Interviewer: The target is a Tse2 ADP-ribosyltransferase toxin domain-containing protein from Gammaproteobacteria: MREKTLYILAEDLYRMGNSSSSRLANVRRSDINTREIGETDFIVADNNGVSVFTKEGLDECPLTGWVWELKAGTILPAGLTIVKRGSKGHHMIVPAENMPLAKYISLLESVAMFCEKQYMKRA

The starting binder is a nanobody, numbered sequentially rather than by an antibody scheme: QVQLVETGGGLVQPGGSLRLSCTASGFTKRVLASNWVRQAPGKGLEWLSGIRGDSGRTYYVDSVKGRFTISRDNAKNTLYLQMNSLQPDDTAVYFCARTARSGSDKKDPTIYWGQGTQVTVSS

A model of the two together, with the target as the first chain:
């Protein structure tokens, strides 16, 4: 068992949600690419997924809502990784390989359990 | 010189119970979380449960909720996993893992692994 097969968060990351949920597992189809294999939709591993932000990236984000924190040191379930996007502090939790979309969502649900509600962010 | 040592594995019949222990020595780093991870024959790593270093908040993957309980004794520097209602599917090598930050806050956290203990559930 080696660290290369499990991703560990290097820093605190933040997700905008509502008062009861981080909405981390709320995957928008417009944000991802899928491929149908048989009768099953697969998410394509092309570095698209759900957004999370560093504190600096969050402070520059125009969105309002409840801030949820995913602390440094959290181990992601196998099959998920994090990539940086173009803007500073913007990251995405993405599938490490093509997988059924339902599996990707289920993995995100398990990560959402580590998120802790912090405060209400205004624009 | 960090060392994590798991004990308590063994052979148990379906429906049985085991209590795993993981004792740490030589650990001077700031612990972010302590975790149990398993690897079934021919499969990848599966994160099962964690306990946060500061808050003591516990987390479980759905497949073990209600059956497994993570706990710790900070005075003995020991992590526990109480496993009840064991089934053949729980057969695996069980590892404890600590995520910790070494030195400055800007260094990435590291996962420290134990050697593992075998749990076999078979009639």
């Amino acid at each position: 068992m080696r660290e290369k097969t499990l991703y560990i968060l290097a820093e605190d990351l933040y997700r905008m949600g509502n008062s009861s949920s981080s909405r981390l597992a709320n995957v928008r189809r417009s944000d991802i690419n899928t491929r149908e294999i048989g009768e099953t939709d697969f998410i394509v591993a092309d570095n698209n997924g759900v957004s999370v932000f560093t504190k600096e990236g969050l402070d520059e984000c125009p969105l309002t809502g409840w801030v949820w924190e995913l602390k440094a040191g959290t181990i992601l379930p196998a099959g998920l990784t994090i990539v940086k996007r173009g803007s500073k502090g913007h990251h995405m939790i993405v599938p490490a390989e093509n997988m059924p979309l339902a599996k990707y969502i289920s993995l995100l649900e398990s990560v959402a359990m580590f998120c802790e509600k912090q405060y209400m962010k205004r624009a | 010189q960090v060392q994590l040592v798991e004990t308590g594995g063994g052979l148990v019949q379906p429906g049985g119970s085991l209590r795993l222990s993981c004792t740490a020595s030589g650990f001077t780093k700031r612990v972010l979380a302590s975790n149990w991870v398993r690897q079934a024959p021919g499969k990848g790593l599966e994160w099962l449960s964690g306990i946060r270093g500061d808050s003591g908040r516990t987390y479980y993957v759905d497949s073990v909720k209600g059956r497994f309980t993570i706990s710790r004794d900070n005075a003995k520097n020991t992590l526990y996993l109480q496993m009840n209602s064991l089934q053949p599917d729980d057969t695996a090598v069980y590892f404890c893992a600590r995520t910790a930050r070494s030195g400055s806050d800007k260094k990435d956290p590291t996962i420290y692994w134990g050697q593992g203990t075998q749990v076999t559930v078979s009639s």

Designer: Every structure and effect on binding here is computed, not measured.

Interviewer: What do Asn35Phe in the binder's CDR1 and Arg52Leu in CDR2 do?

Designer: The variant ranks far worse than the start, which remains our reference, the best design so far. Asn35 only grazes target Ile75, but Arg52 lies against target Lys71 and hydrogen-bonds to Thr74 and the Ala72 backbone. Leucine's side chain cannot form those bonds, though without a reliable pose I cannot blame either replacement.

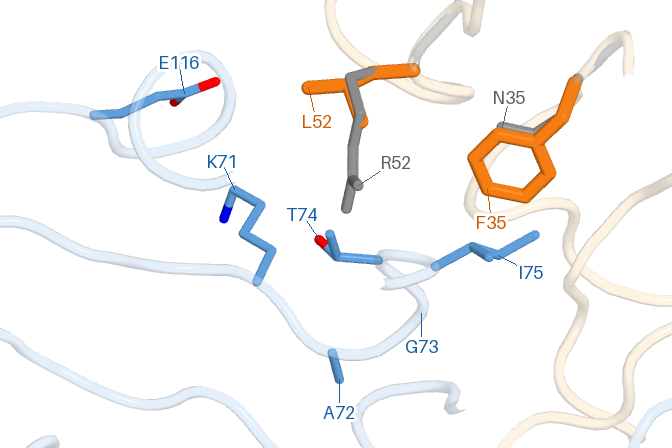
Arg52Leu and Asn35Phe overlaid on the earlier pose near target Lys71, Thr74 and Ile75, with old side chains gray, new ones orange and target residues blue. Here and below, any dashes link polar atoms that lie close in one sampled model; the text counts only contacts that most of the models share.

Interviewer: And Thr99Val, in CDR3?

Designer: Predicted affinity is about the same, so the reference stays. Valine, similar in shape, keeps threonine's contacts with target Ile8, Gly73 and Ile75 but loses the hydrogen bond to the Gly73 backbone. Binder Pro109 also leaves target Ile8. Added hydrophobicity may offset these losses.

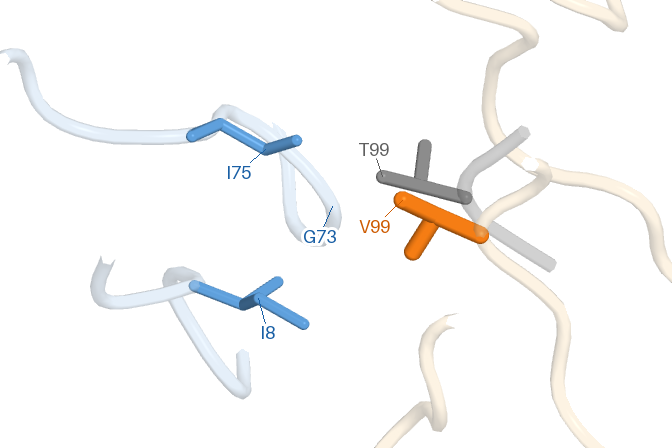
Thr99Val beside target Ile8, Gly73 and Ile75.

Interviewer: What about Arg57Asp in CDR2 with Ile111Phe in CDR3?

Designer: That pair is predicted to bind far more weakly, and its placement is uncertain. Arg57 forms a salt bridge with target Glu116, which aspartate would probably repel. Ile111 rests on target Ile8 and Ile75, where a ring may be too bulky.

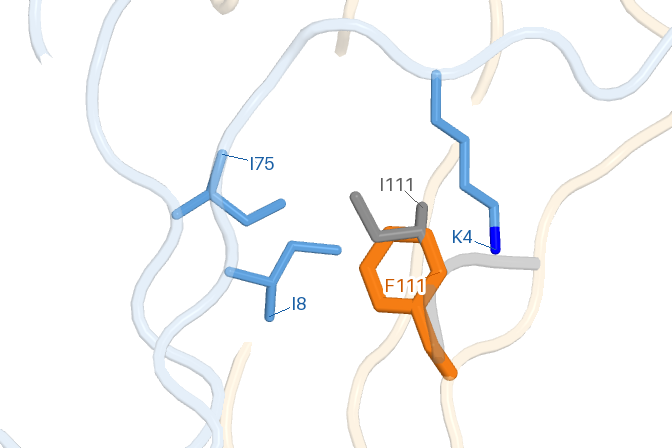
Ile111Phe near target Lys4, Ile8 and Ile75.

Interviewer: How does Arg101Leu, in CDR3, fare alone?

Designer: It ranks worse. Arg101 hydrogen-bonds to the backbone of target Ala10, and leucine's side chain has no donor. That is a plausible cause, although the variant has no dependable pose to confirm it.

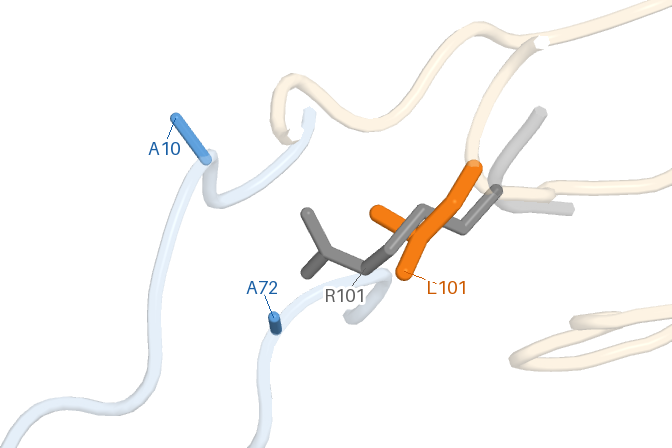
Arg101Leu with target Ala10 and Ala72.

Interviewer: And Arg52Gln together with Arg57Tyr?

Designer: Predicted affinity is lower, and the new contacts are unclear. Glutamine may be too short to reproduce arginine's hydrogen bonds to target Ala72 and Thr74, while neutral tyrosine cannot keep the salt bridge to target Glu116.

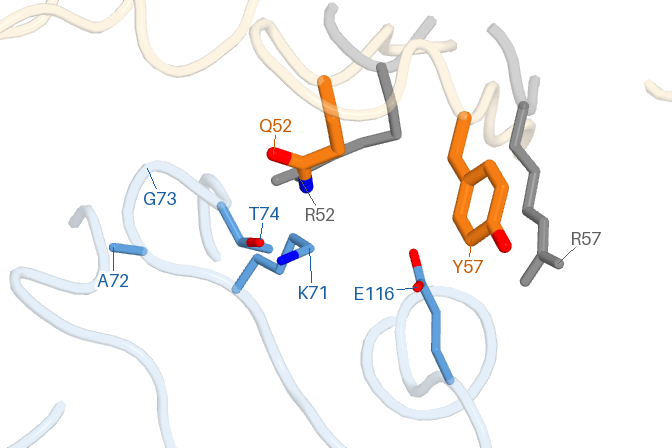
Arg52Gln and Arg57Tyr near target Ala72, Thr74 and Glu116.

Interviewer: What happens with Arg52Phe and Arg57Lys?

Designer: This variant is predicted to bind more tightly and becomes the reference. Phe52 gives up arginine's hydrogen bonds and lies against target Lys71 and Thr74, while Lys57 preserves the salt bridge to target Glu116. Binder Asp108 loosens from target Ala10. A neutral ring may suit Lys71's hydrocarbon stem better than another positive charge does, but the two replacements share the credit.

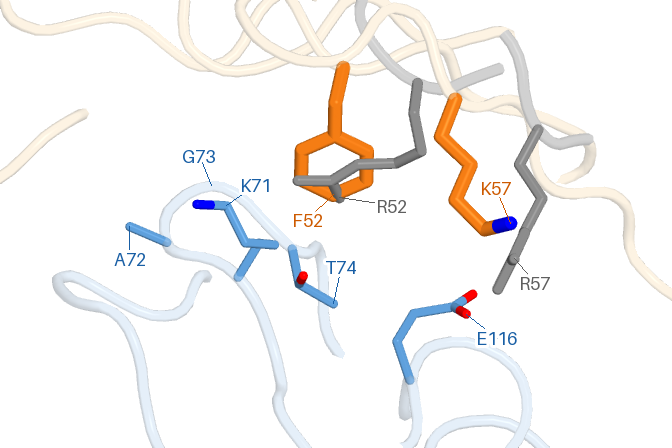
Arg52Phe and Arg57Lys near target Lys71, Thr74 and Glu116.

Interviewer: What about Phe52Arg with Asp54Ser, also in CDR2?

Designer: It ranks worse. Arg52 touches target Lys71 and regains its hydrogen bond to Thr74, and binder Leu45 picks up target Lys4. Neither residue at position 54 holds a steady contact here. That suggests phenylalanine is preferable at 52, though removing the aspartate's charge could also matter.

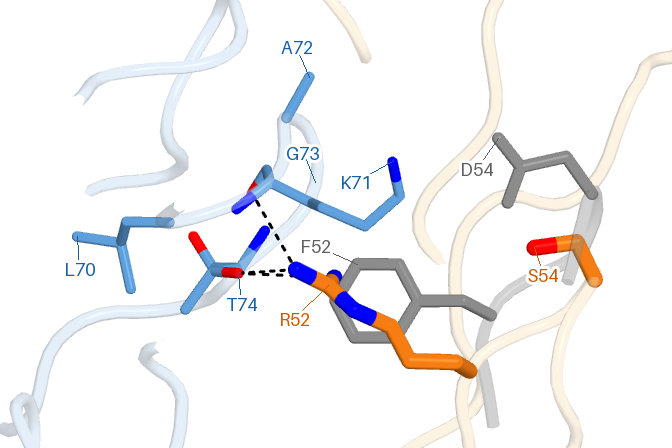
Phe52Arg and Asp54Ser beside target Leu70 through Thr74.

Interviewer: And Thr99Leu with Arg101Trp?

Designer: Predicted affinity is far lower, with no trustworthy pose. The pair removes the side chains that bond to the target backbone at Gly73 and Ala10. Since valine loses the first bond at no net cost, I suspect the added bulk or the loss of Arg101.

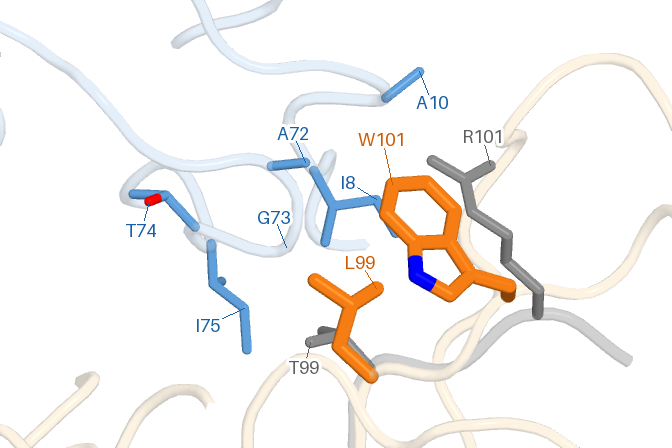
Thr99Leu and Arg101Trp overlaid on the earlier pose near target Ile8, Ala10, Gly73 and Ile75.

Interviewer: How about Leu32Met in CDR1 and Asp108Phe in CDR3?

Designer: They rank far worse. In the reference, Leu32 covers target Ala72 and Gly73, while Asp108 just brushes target Ala10. Flexible methionine may fit less snugly, or phenylalanine may disturb CDR3, but the variant cannot be placed well enough to tell.

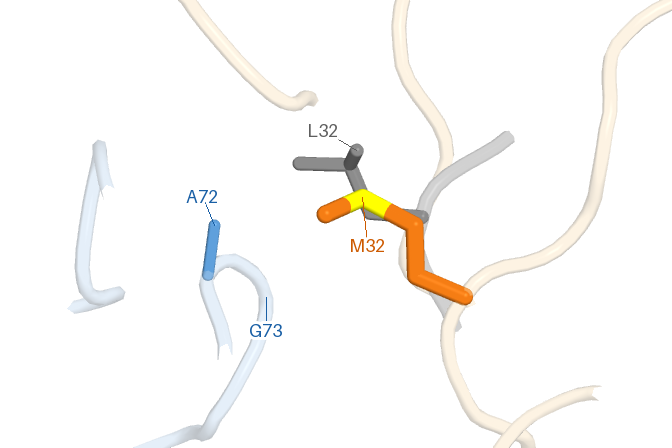
Leu32Met beside target Ala72 and Gly73.

Interviewer: What do Leu32Ile and the CDR3 replacement Pro109Val give?

Designer: The variant is predicted to bind much more weakly and has no convincing pose. Leu32 meets target Ala72 and Gly73, and Pro109 meets target Ile8 and Ala10. Both replacements remain hydrophobic, so altered branching or the loss of proline's rigidity may be responsible.

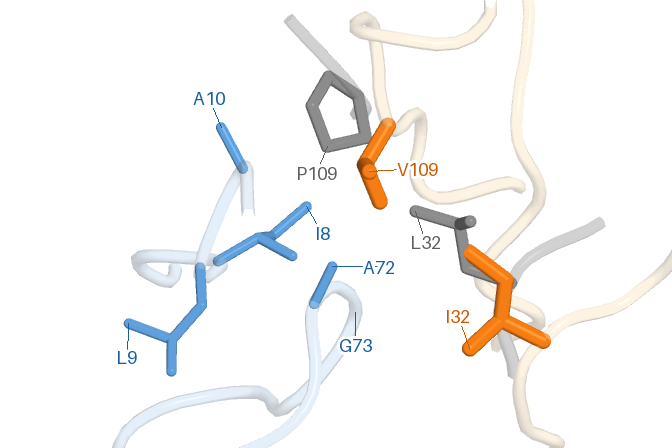
Pro109Val and Leu32Ile near target Ile8, Ala10, Ala72 and Gly73.

Interviewer: And Ala33Thr in CDR1, combined with Thr99Val?

Designer: Predicted affinity is far higher, and both enter the reference. Where alanine hardly reaches target Gly73, Thr33 presses against it and hydrogen-bonds to its backbone. Val99 keeps the contacts with target Ile8, Gly73 and Ile75, and binder Asp108 returns to target Ala10. Thr33 seems to take over the bonding role of Thr99, leaving position 99 free to be nonpolar. Thr99Val alone changes little in the starting design, which points to Thr33 or the combination.

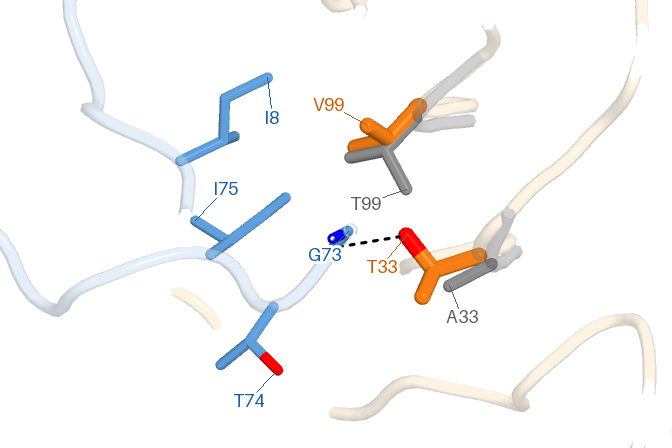
Thr99Val and Ala33Thr beside target Ile8, Gly73 and Ile75.

Interviewer: What about Thr33Ala with Gly53Trp in CDR2?

Designer: That ranks far worse. Alanine loses the hydrogen bond and most of the contact with target Gly73, while Trp53, like glycine, finds no lasting partner. This fits a role for Thr33, although replacing glycine could also strain the loop.

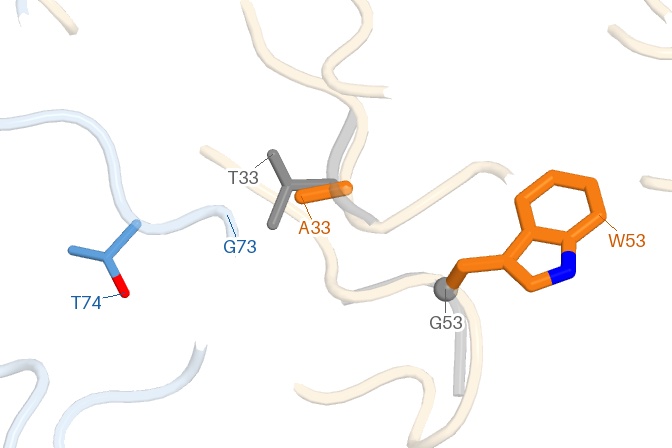
Thr33Ala and Gly53Trp with target Gly73 and Thr74.

Interviewer: How does Ile111Leu compare?

Designer: It is predicted to bind more tightly and is carried forward as the reference. Ile111 by now contacts only target Ile8, whereas leucine reaches both Leu6 and Ile8. Moving the branch farther from the backbone apparently fits this hydrophobic patch better without adding size.

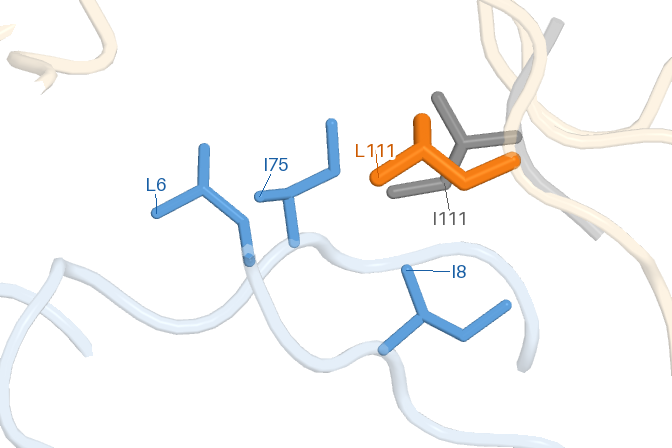
Ile111Leu near target Leu6, Ile8 and Ile75.

Interviewer: And Leu32Phe with Phe52Met?

Designer: Predicted affinity is much lower. Phe32 keeps target Ala72 but loses Gly73. Phe52 lies against target Lys71, Thr74 and Phe114, whereas methionine merely skims the latter two. Binder Arg101 and Pro109 also lose their holds on target Ala10 and Ile8, respectively, so the disruption seems to spread to CDR3.

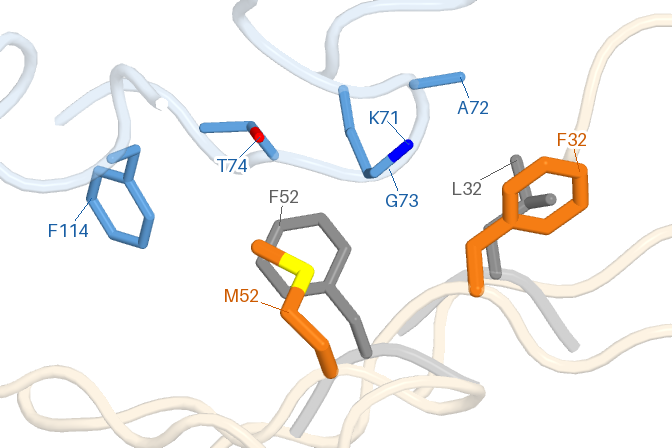
Phe52Met and Leu32Phe near target Lys71 through Thr74 and Phe114.

Interviewer: What does Pro109Val do by itself?

Designer: It ranks worse. Valine still touches target Ile8 and Ala10, so the local contacts don't explain it. Elsewhere, binder Lys107 gains a salt bridge to target Glu11, but binder Asp54 loses one that the reference now makes to target Lys71. Binder Phe52 also leaves target Thr74, and Leu111 leaves target Leu6. Proline may hold the loop in a shape that seats the whole binder.

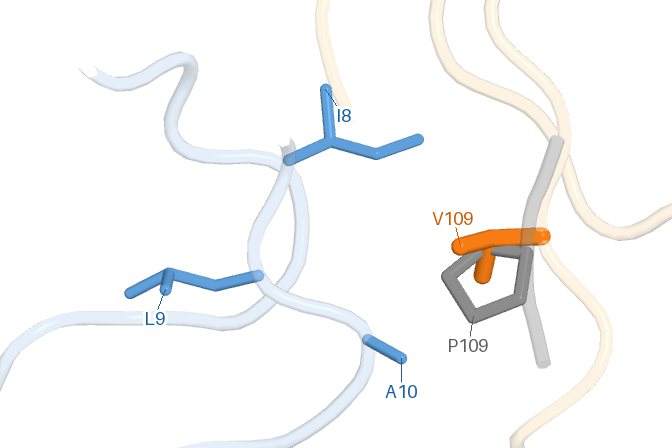
Pro109Val beside target Ile8, Leu9 and Ala10.

Interviewer: And Leu32Asp?

Designer: This variant is predicted to bind far more weakly. Aspartate scarcely meets target Ala72 and Gly73, which leucine covers, and binder Phe52 and Leu111 again lose target Thr74 and Leu6. A short, charged side chain probably suits this uncharged spot poorly.

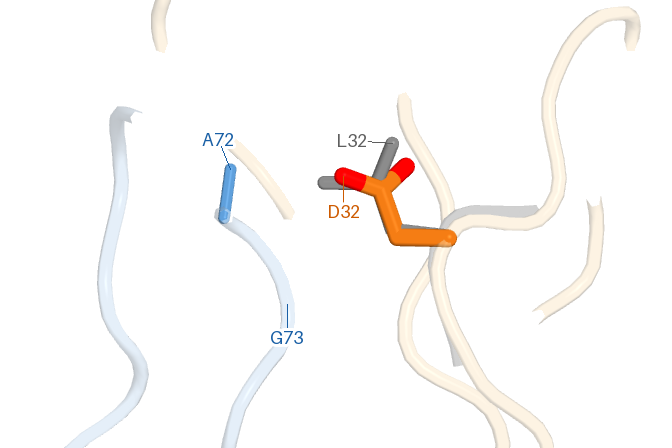
Leu32Asp beside target Ala72 and Gly73.

Interviewer: What about Asp54Trp with Leu111Tyr?

Designer: The pair ranks far worse, with no reliable placement. Tryptophan cannot keep Asp54's salt bridge to target Lys71, and tyrosine may crowd target Leu6 and Ile8, where leucine fits. Either could account for the drop.

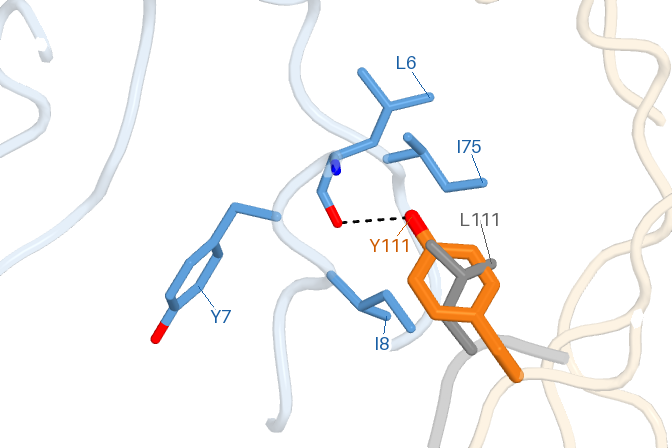
Leu111Tyr near target Leu6, Ile8 and Ile75.

Interviewer: And Thr33Tyr?

Designer: Predicted affinity is far lower. Threonine's hydroxyl sits close to its own backbone and bonds to target Gly73. Tyrosine carries its hydroxyl beyond a large ring, probably too far out to do the same, though its pose is uncertain.

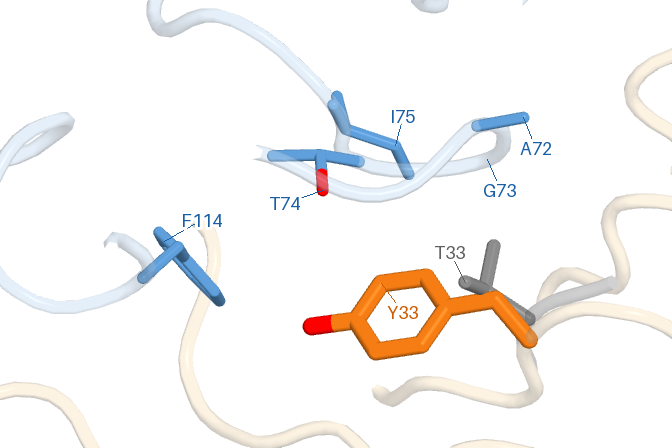
Thr33Tyr near target Ala72 through Ile75 and Phe114.

Interviewer: Which design is best overall?

Designer: The one carrying Ala33Thr, Arg52Phe, Arg57Lys, Thr99Val and Ile111Leu. It ranks far better than the start, and its interface is predicted with confidence.

Its sequence is: QVQLVETGGGLVQPGGSLRLSCTASGFTKRVLTSNWVRQAPGKGLEWLSGIFGDSGKTYYVDSVKGRFTISRDNAKNTLYLQMNSLQPDDTAVYFCARVARSGSDKKDPTLYWGQGTQVTVSS

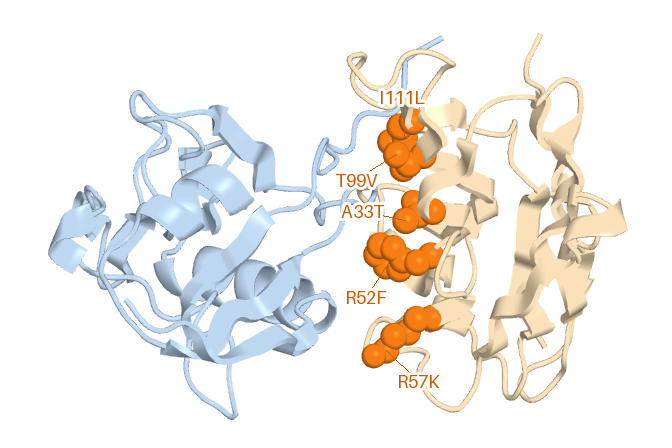
The whole final complex, with the target pale blue, the binder pale orange and side chains that differ from the start as orange spheres.

Interviewer: So what does this target want from a binder?

Designer: The predictions favor closely fitting nonpolar side chains, supported by a few polar bonds. Along the target loop from Lys71 to Ile75, that means binder Leu32, Phe52 and Val99, with a small hydrogen-bond donor, Thr33, for the target's Gly73 backbone. Target Leu6, Ile8 and Ala10 suit binder Leu111 and Pro109, with Arg101 bonding to the Ala10 backbone. Charges pair up, binder Lys57 with target Glu116 and binder Asp54 with target Lys71.

The binder's framework contributes contacts too, though no variant tests them: Leu45 and Trp113 meet target Lys4 and Leu6, while Trp47 and Tyr59 meet target Phe114.

The predictions argue most clearly against aspartate at binder position 32, tyrosine at 33, leucine at 101 and valine at 109. Aromatic rings at 111 and losing the positive charge at 57 also look unfavorable, but that evidence comes only from paired replacements.